Engineer: The target is a head-tail adaptor protein from Pasteurellaceae, possibly a single domain of it.

Its sequence is: MQSFPFQSSFRKTYKLLVRTEGQYIKGKWVNGEEVEQEFTASIQPLNTREMDRLSSMMQGRHIASAVKIYTNFRLDVAGENQTNGAIVLFEGERYEVVARSTYHSGVIEHHRYVAQRVK

The starting 65-residue minibinder is: PSPKERERMLDAIIAQTEFQIQSTLFALEASGSRRVRRRLRRRLRRLYRQLARENAAADAVEAQQ

Predicted starting complex, target first:
Amino acid sequence: MQSFPFQSSFRKTYKLLVRTEGQYIKGKWVNGEEVEQEFTASIQPLNTREMDRLSSMMQGRHIASAVKIYTNFRLDVAGENQTNGAIVLFEGERYEVVARSTYHSGVIEHHRYVAQRVK
Amino acid sequence: PSPKERERMLDAIIAQTEFQIQSTLFALEASGSRRVRRRLRRRLRRLYRQLARENAAADAVEAQQ
């Protein structure tokens, strides 16, 4: 008999970093400041098979760690519309969103993202 | 079909199952009806059993490589 699902799959509040618009000062580009915003999501580490698949998609590049993110919120994906990916804070580390996937939702629509650790 | 091709197919099936699990959890969090929540919990149990079978199948294919 299947017991109640694991609590780690439920939605929690996490922080999202958004960079304000940068500007030119004396002809040199100066990045805007990072601002924290809250959002709700289920964030889970990728397993070994998922990591191998991500590494293959990144042409064999080493990936220290990555997470999958399920959320109704729209997150910027690195490379789309020439923008940087959203930065999500998870377990004290920064993760940049690098992919969005679409599957049959079944009951409630949401998004699945993959984010890899940066810095 | 090679073992790597079978593994990729199973990975896609597993991802679809995990996506539906998450959709069901979100619906369970949003539902106020006892009858609807009971139905969603039954669906969730079925999906977790399905995921366990799919993971076992993927593990079996990986072991053949």

Where does the binder sit?

Analyst: Binder helix 1 lies across target strands bearing Tyr70, His110 and Arg112, and beside a loop bearing Ser9, Phe10 and Arg11. Helix 2 reaches Arg49 on a charged target helix. All structures and outcomes here are computational predictions, judged at the interface rather than measured.

Engineer: How does the binder fare with Gln22Thr and Phe26Tyr together?

Analyst: Both are on helix 1. Gln22 hydrogen-bonds to the target's Ser42, Gln44 and Ser9 backbone, while Phe26 rests against target Arg11, Tyr70, Ile108 and His110. The candidate greatly underperforms in silico against the parent, meaning the best design so far. It has no reliable pose, so neither mutation can be singled out.

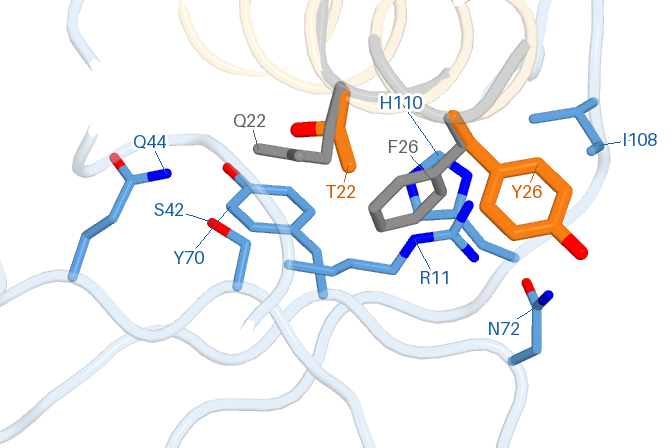
Gln22Thr and Phe26Tyr are overlaid on the parent's pose, with old side chains gray, new ones orange, and target residues including Arg11, Ser42 and Tyr70 blue. Here and below, any dashes link polar atoms that lie close in one sampled model; the description keeps to bonds found in a majority of the models.

Engineer: What about Asp11Gln, earlier in that helix?

Analyst: Asp11 only grazes target Arg49 and Arg53. The mutation is predicted to be neutral and is not kept. Gln11 leans on Arg49, and binder Phe19 picks up target His111, but these additions apparently count for little.

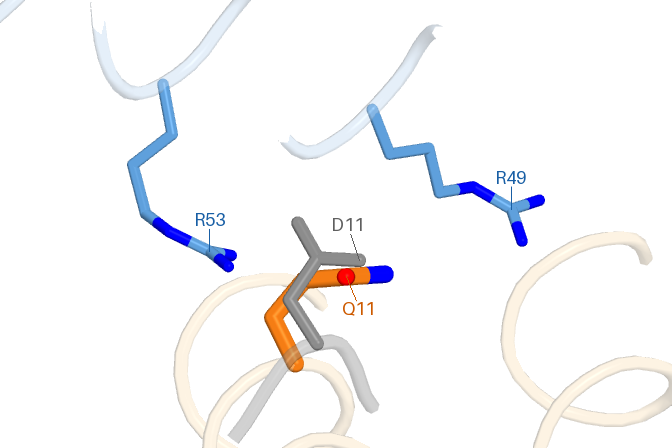
Asp11Gln is shown beside target Arg49 and Arg53.

Engineer: And Phe19Gln?

Analyst: Phe19, midway along helix 1, nestles among target residues including Tyr70, Tyr103, His110 and Arg112. This candidate is less likely to bind, by the model. Its placement is uncertain, but a polar amide probably cannot replace a ring on this largely aromatic surface.

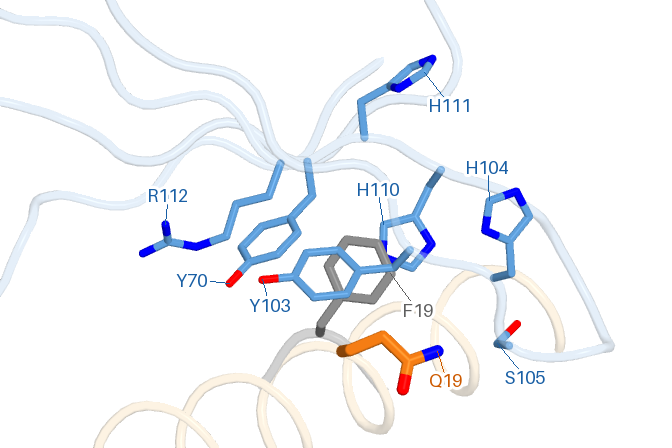
Phe19Gln appears among target Tyr70, Tyr103, His110 and Arg112.

Engineer: What does Phe19Lys do?

Analyst: It replaces the same ring in the same patch, and is predicted to be strongly deleterious. No dependable pose emerges. Beyond the lost aromatic packing, a positive charge near target Arg112 may add a penalty.

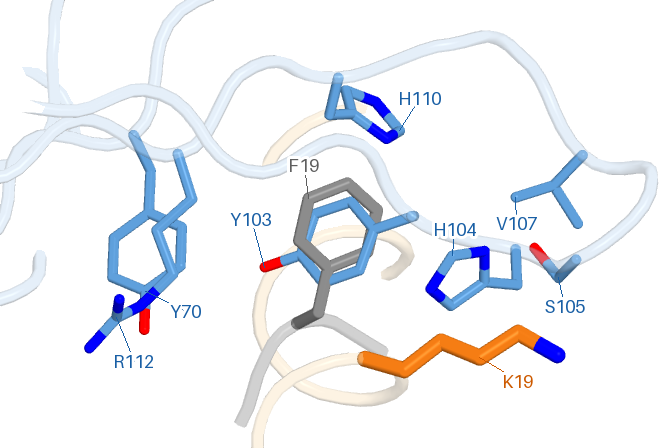
Phe19Lys is drawn with target Tyr70, Tyr103, His110 and Arg112.

Engineer: How about Gln22Arg with Ala58Ser?

Analyst: Gln22 touches target Tyr70 besides making its hydrogen bonds, and Ala58, on helix 2, just brushes target Arg49. The pair underperforms by a wide margin in silico. The model cannot place it with confidence. Arginine may be a poor fit near target Arg11, though its effect is not isolated.

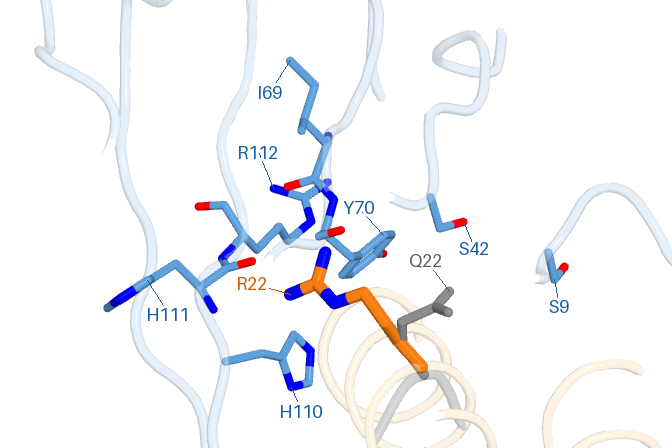
Gln22Arg is overlaid on the parent's pose near target Ser42, Tyr70 and His110.

Engineer: What happens with Ala15Glu and Gln22Tyr?

Analyst: Ala15, on helix 1, rests on target Tyr103, and Gln22 has its polar links to target Ser9, Ser42 and Gln44. This candidate outperforms the parent in silico and takes its place.

The pose shifts. Glu15 forms a salt bridge with target Arg112. Tyr22 hydrogen-bonds to target Arg11 and Asn72 and fits against Ser42, Tyr70, Thr71 and His110. Binder Glu18 gains a hydrogen bond to target Tyr70, while binder Gln16 and Phe19 leave target His104. Charge pairing and a ring that both packs and hydrogen-bonds plausibly help, but the credit belongs to the pair.

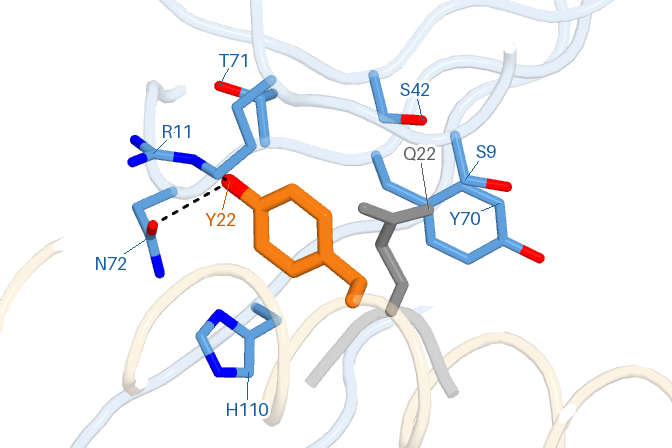
Gln22Tyr is shown with target Arg11, Tyr70, Asn72 and His110.

Engineer: On that parent, what does Leu25Gln do?

Analyst: Leu25, on helix 1, lies against the target loop at Ser9 and Phe10. The model makes this candidate far less likely to bind. Gln25 hydrogen-bonds to the target's Gln7 backbone and touches Phe10 and Arg11, but binder Phe19 loses target His111 and Arg112, and binder Tyr22 loses target Ser42. Looser central packing may outweigh the new bond.

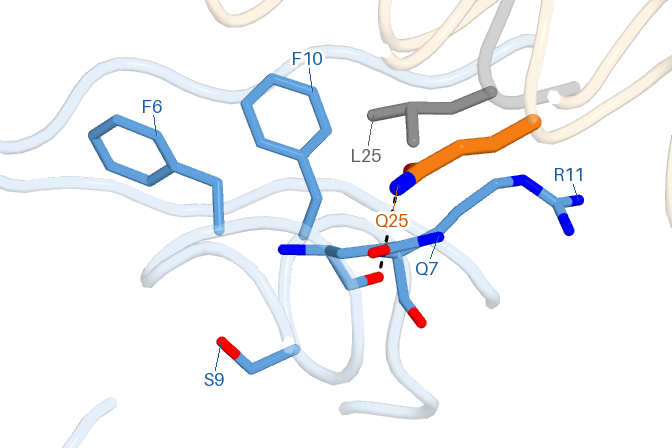
Leu25Gln appears beside target Gln7, Ser9, Phe10 and Arg11.

Engineer: And Asp11Pro with Glu62Arg?

Analyst: In this parent, Asp11 forms salt bridges with target Arg49 and Arg53. Glu62, on helix 2, touches Arg49 and sits near the like-charged target Asp52. The combination is predicted to be highly deleterious. Arg62 pairs with Asp52, but Pro11 merely touches Arg53, and binder Phe19 loses much of its packing. Proline removes a charge and may distort helix 1, though the two effects cannot be separated.

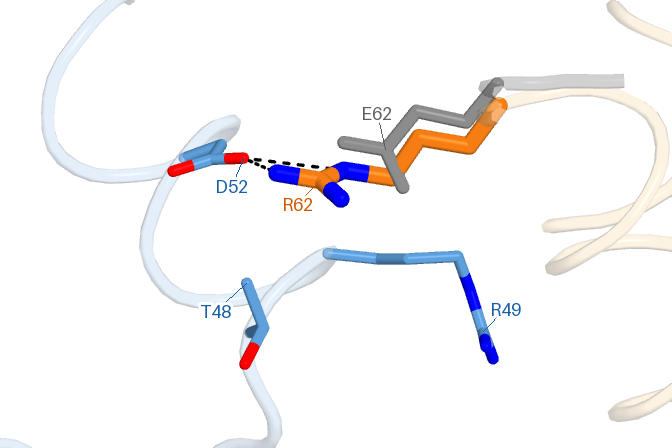
Glu62Arg is drawn with target Thr48, Arg49 and Asp52.

Engineer: What about Glu62His alone?

Analyst: Glu62 again starts against target Arg49, close to Asp52. The mutation is predicted to be beneficial and is carried forward. His62 contacts both and hydrogen-bonds to Asp52, although binder Ser23 loses its bond to target Ser105. Trading charge repulsion for a hydrogen bond is the likely gain.

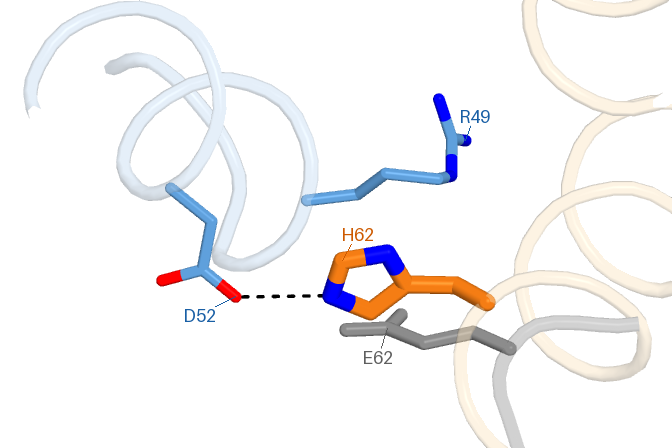
Glu62His is shown next to target Arg49 and Asp52.

Engineer: How does Leu25Val compare?

Analyst: Leu25 now covers target Ser9, Phe10 and Arg11. By the model, the candidate is about as likely to bind as the parent, which stays. Val25 keeps Phe10 and Arg11, so a smaller hydrophobic group seems sufficient. Meanwhile binder Arg45 gains target Phe6, and binder Tyr48 loses Ser9.

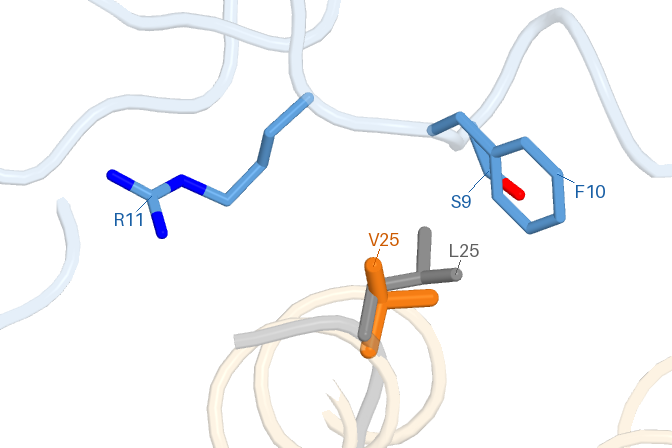
Leu25Val appears with target Ser9, Phe10 and Arg11.

Engineer: What of Asn55Thr and Asp59Ser on helix 2?

Analyst: Both original residues hold target Arg49, Asn55 by a hydrogen bond and Asp59 by a salt bridge. The candidate underperforms in silico. Thr55 makes no lasting contact, and Ser59 scarcely reaches Arg49. Binder Glu7 gains a salt bridge to that arginine, apparently without making up the loss.

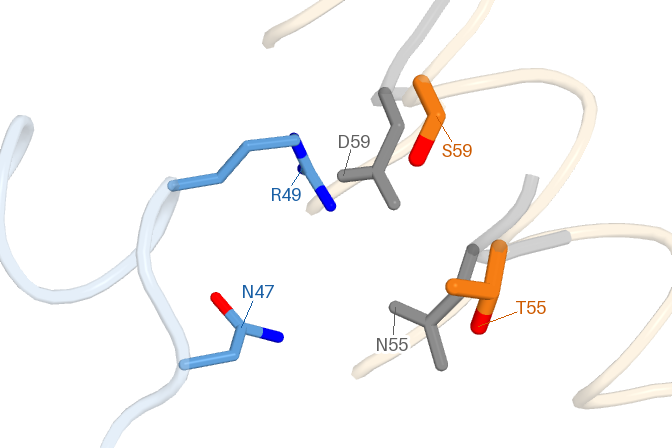
Asn55Thr and Asp59Ser are drawn near target Asn47 and Arg49.

Engineer: And Tyr22Thr?

Analyst: Tyr22 bonds to target Arg11 and Asn72 while filling the space by Ser42, Tyr70 and His110. The prediction is that this mutation is deleterious. Thr22 touches Tyr70 and hydrogen-bonds to His110, and binder Phe26 gains contact with both, but threonine is probably too short to replace the tyrosine's reach.

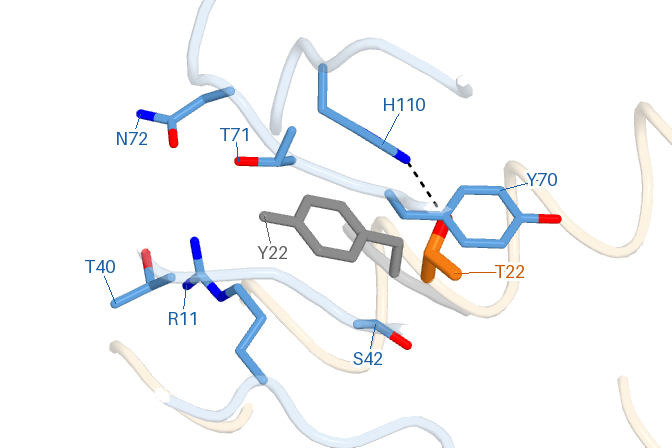
Tyr22Thr is shown among target Arg11, Tyr70, Asn72 and His110.

Engineer: What does Ala58Asp do?

Analyst: Ala58 sits against target Arg49 in this parent. The candidate is much less likely to bind, by the model. Asp58 keeps that contact and adds a salt bridge, so the contacts do not explain the result. Aspartate's poor fit to helices is one possibility.

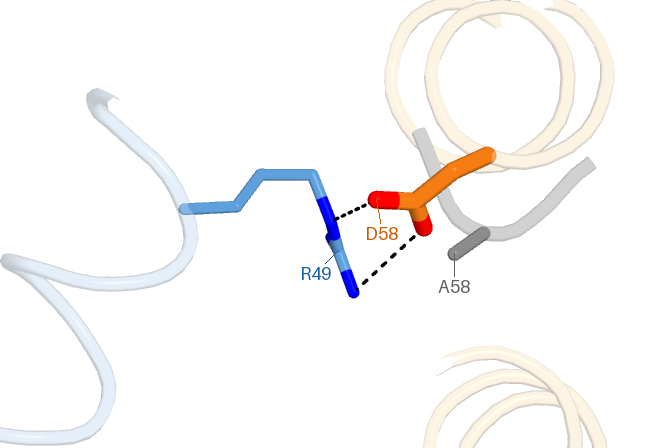
Ala58Asp appears beside target Arg49.

Engineer: And Ala58Glu?

Analyst: Starting from the same alanine against target Arg49, this candidate underperforms in silico. Glu58 forms a salt bridge with Arg49, but binder Asp11 loses its own, and binder His62 loses its hydrogen bond to target Asp52. Since both acids fare worse than alanine, extra bulk or negative charge may not suit a spot beside binder Asp59.

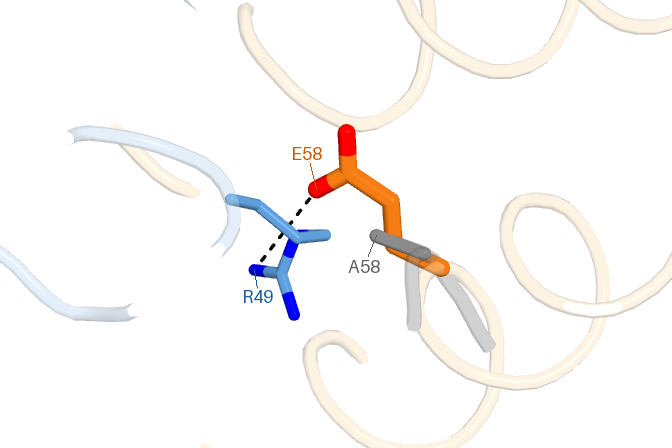
Ala58Glu is drawn with target Arg49.

Engineer: What happens when Asp11Gln and Leu25Gln come together?

Analyst: Asp11 has salt bridges to target Arg49 and Arg53, and Leu25 lies along target Ser9, Phe10 and Arg11. The candidate is more likely to bind, by the model, and becomes the parent.

Gln11 hydrogen-bonds to target Glu50. Gln25 bonds to the Ser9 backbone and still touches Phe10 and Arg11, this time with binder Phe19 keeping its contacts. Singly, on earlier parents, Asp11Gln is predicted to be neutral and Leu25Gln strongly deleterious, so the benefit seems to depend on their pairing or on the changed background.

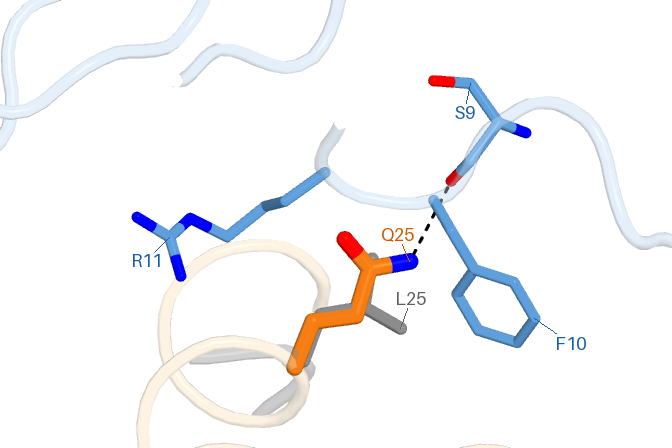
Leu25Gln is shown against target Ser9, Phe10 and Arg11.

Engineer: How about Ile14Leu with Phe19Trp?

Analyst: Ile14, on helix 1, only skims target Arg49, while Phe19 sits among target Tyr70, Tyr103, His110, His111 and Arg112. In silico, the pair underperforms severely. Leu14 stays peripheral, Trp19 retains only Tyr70 and His110, and binder Phe26 loses target Asn72 and Ile108. The larger ring probably fits poorly, although Leu14 may contribute.

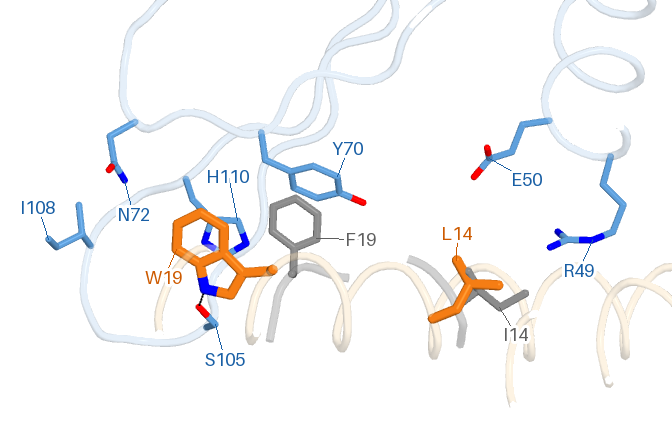
Ile14Leu and Phe19Trp appear with target Arg49, Glu50, Tyr70 and His110.

Engineer: And Tyr22Gln, which restores the starting residue?

Analyst: Tyr22 still has its bonds to target Arg11 and Asn72 and its broad packing. The reversal is predicted to be strongly deleterious. Gln22 only bonds to target Ser42 and touches Tyr70, and binder Phe26 loses Asn72. This isolates position 22 and suggests that tyrosine's ring and hydroxyl anchor the present pose.

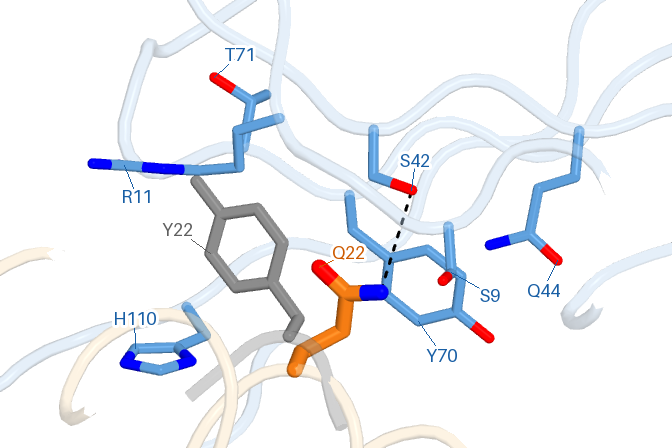
Tyr22Gln is drawn among target Arg11, Ser42, Tyr70 and His110.

Engineer: Which design is best overall?

Analyst: The one carrying Asp11Gln, Ala15Glu, Gln22Tyr, Leu25Gln and Glu62His. It far outperforms the starting design in silico, and its interface is predicted with confidence.

Its sequence is: PSPKERERMLQAIIEQTEFQIYSTQFALEASGSRRVRRRLRRRLRRLYRQLARENAAADAVHAQQ

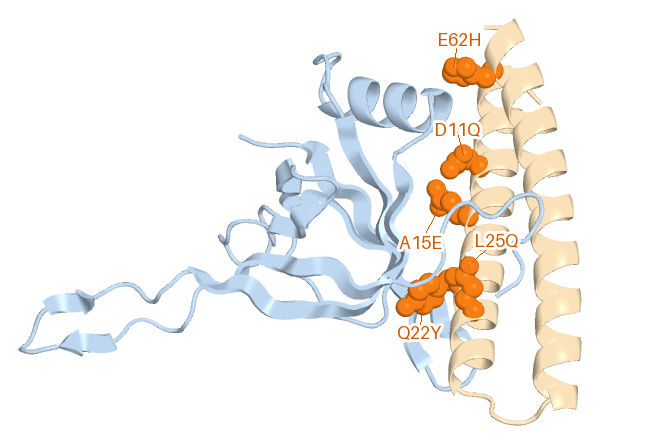
The whole final complex shows the target in pale blue, the binder in pale orange, and side chains that differ from the start as orange spheres.

Engineer: So what does this target want from a binder?

Analyst: The predictions favor an aromatic core on helix 1: Phe19 against target Tyr70, Tyr103 and His110, and Tyr22 reaching target Arg11 and Asn72, with binder Phe26 packed alongside. Acids flank that core, with binder Glu15, Glu18 and Glu29 pairing with target Arg112, Lys68 and Arg11, respectively. Position 25 takes leucine or valine against the target loop, while glutamine is favored there only in the design that also has Gln11 and His62.

On helix 2, the predictions favor keeping Asn55 and Asp59 as polar partners for target Arg49, a small alanine at 58, and histidine at 62 facing target Asp52. They disfavor glutamine or lysine at 19, threonine or glutamine in place of Tyr22, and acids at 58, even though these add a salt bridge. Tryptophan at 19 and proline at 11 also look risky, though each appears only alongside another mutation.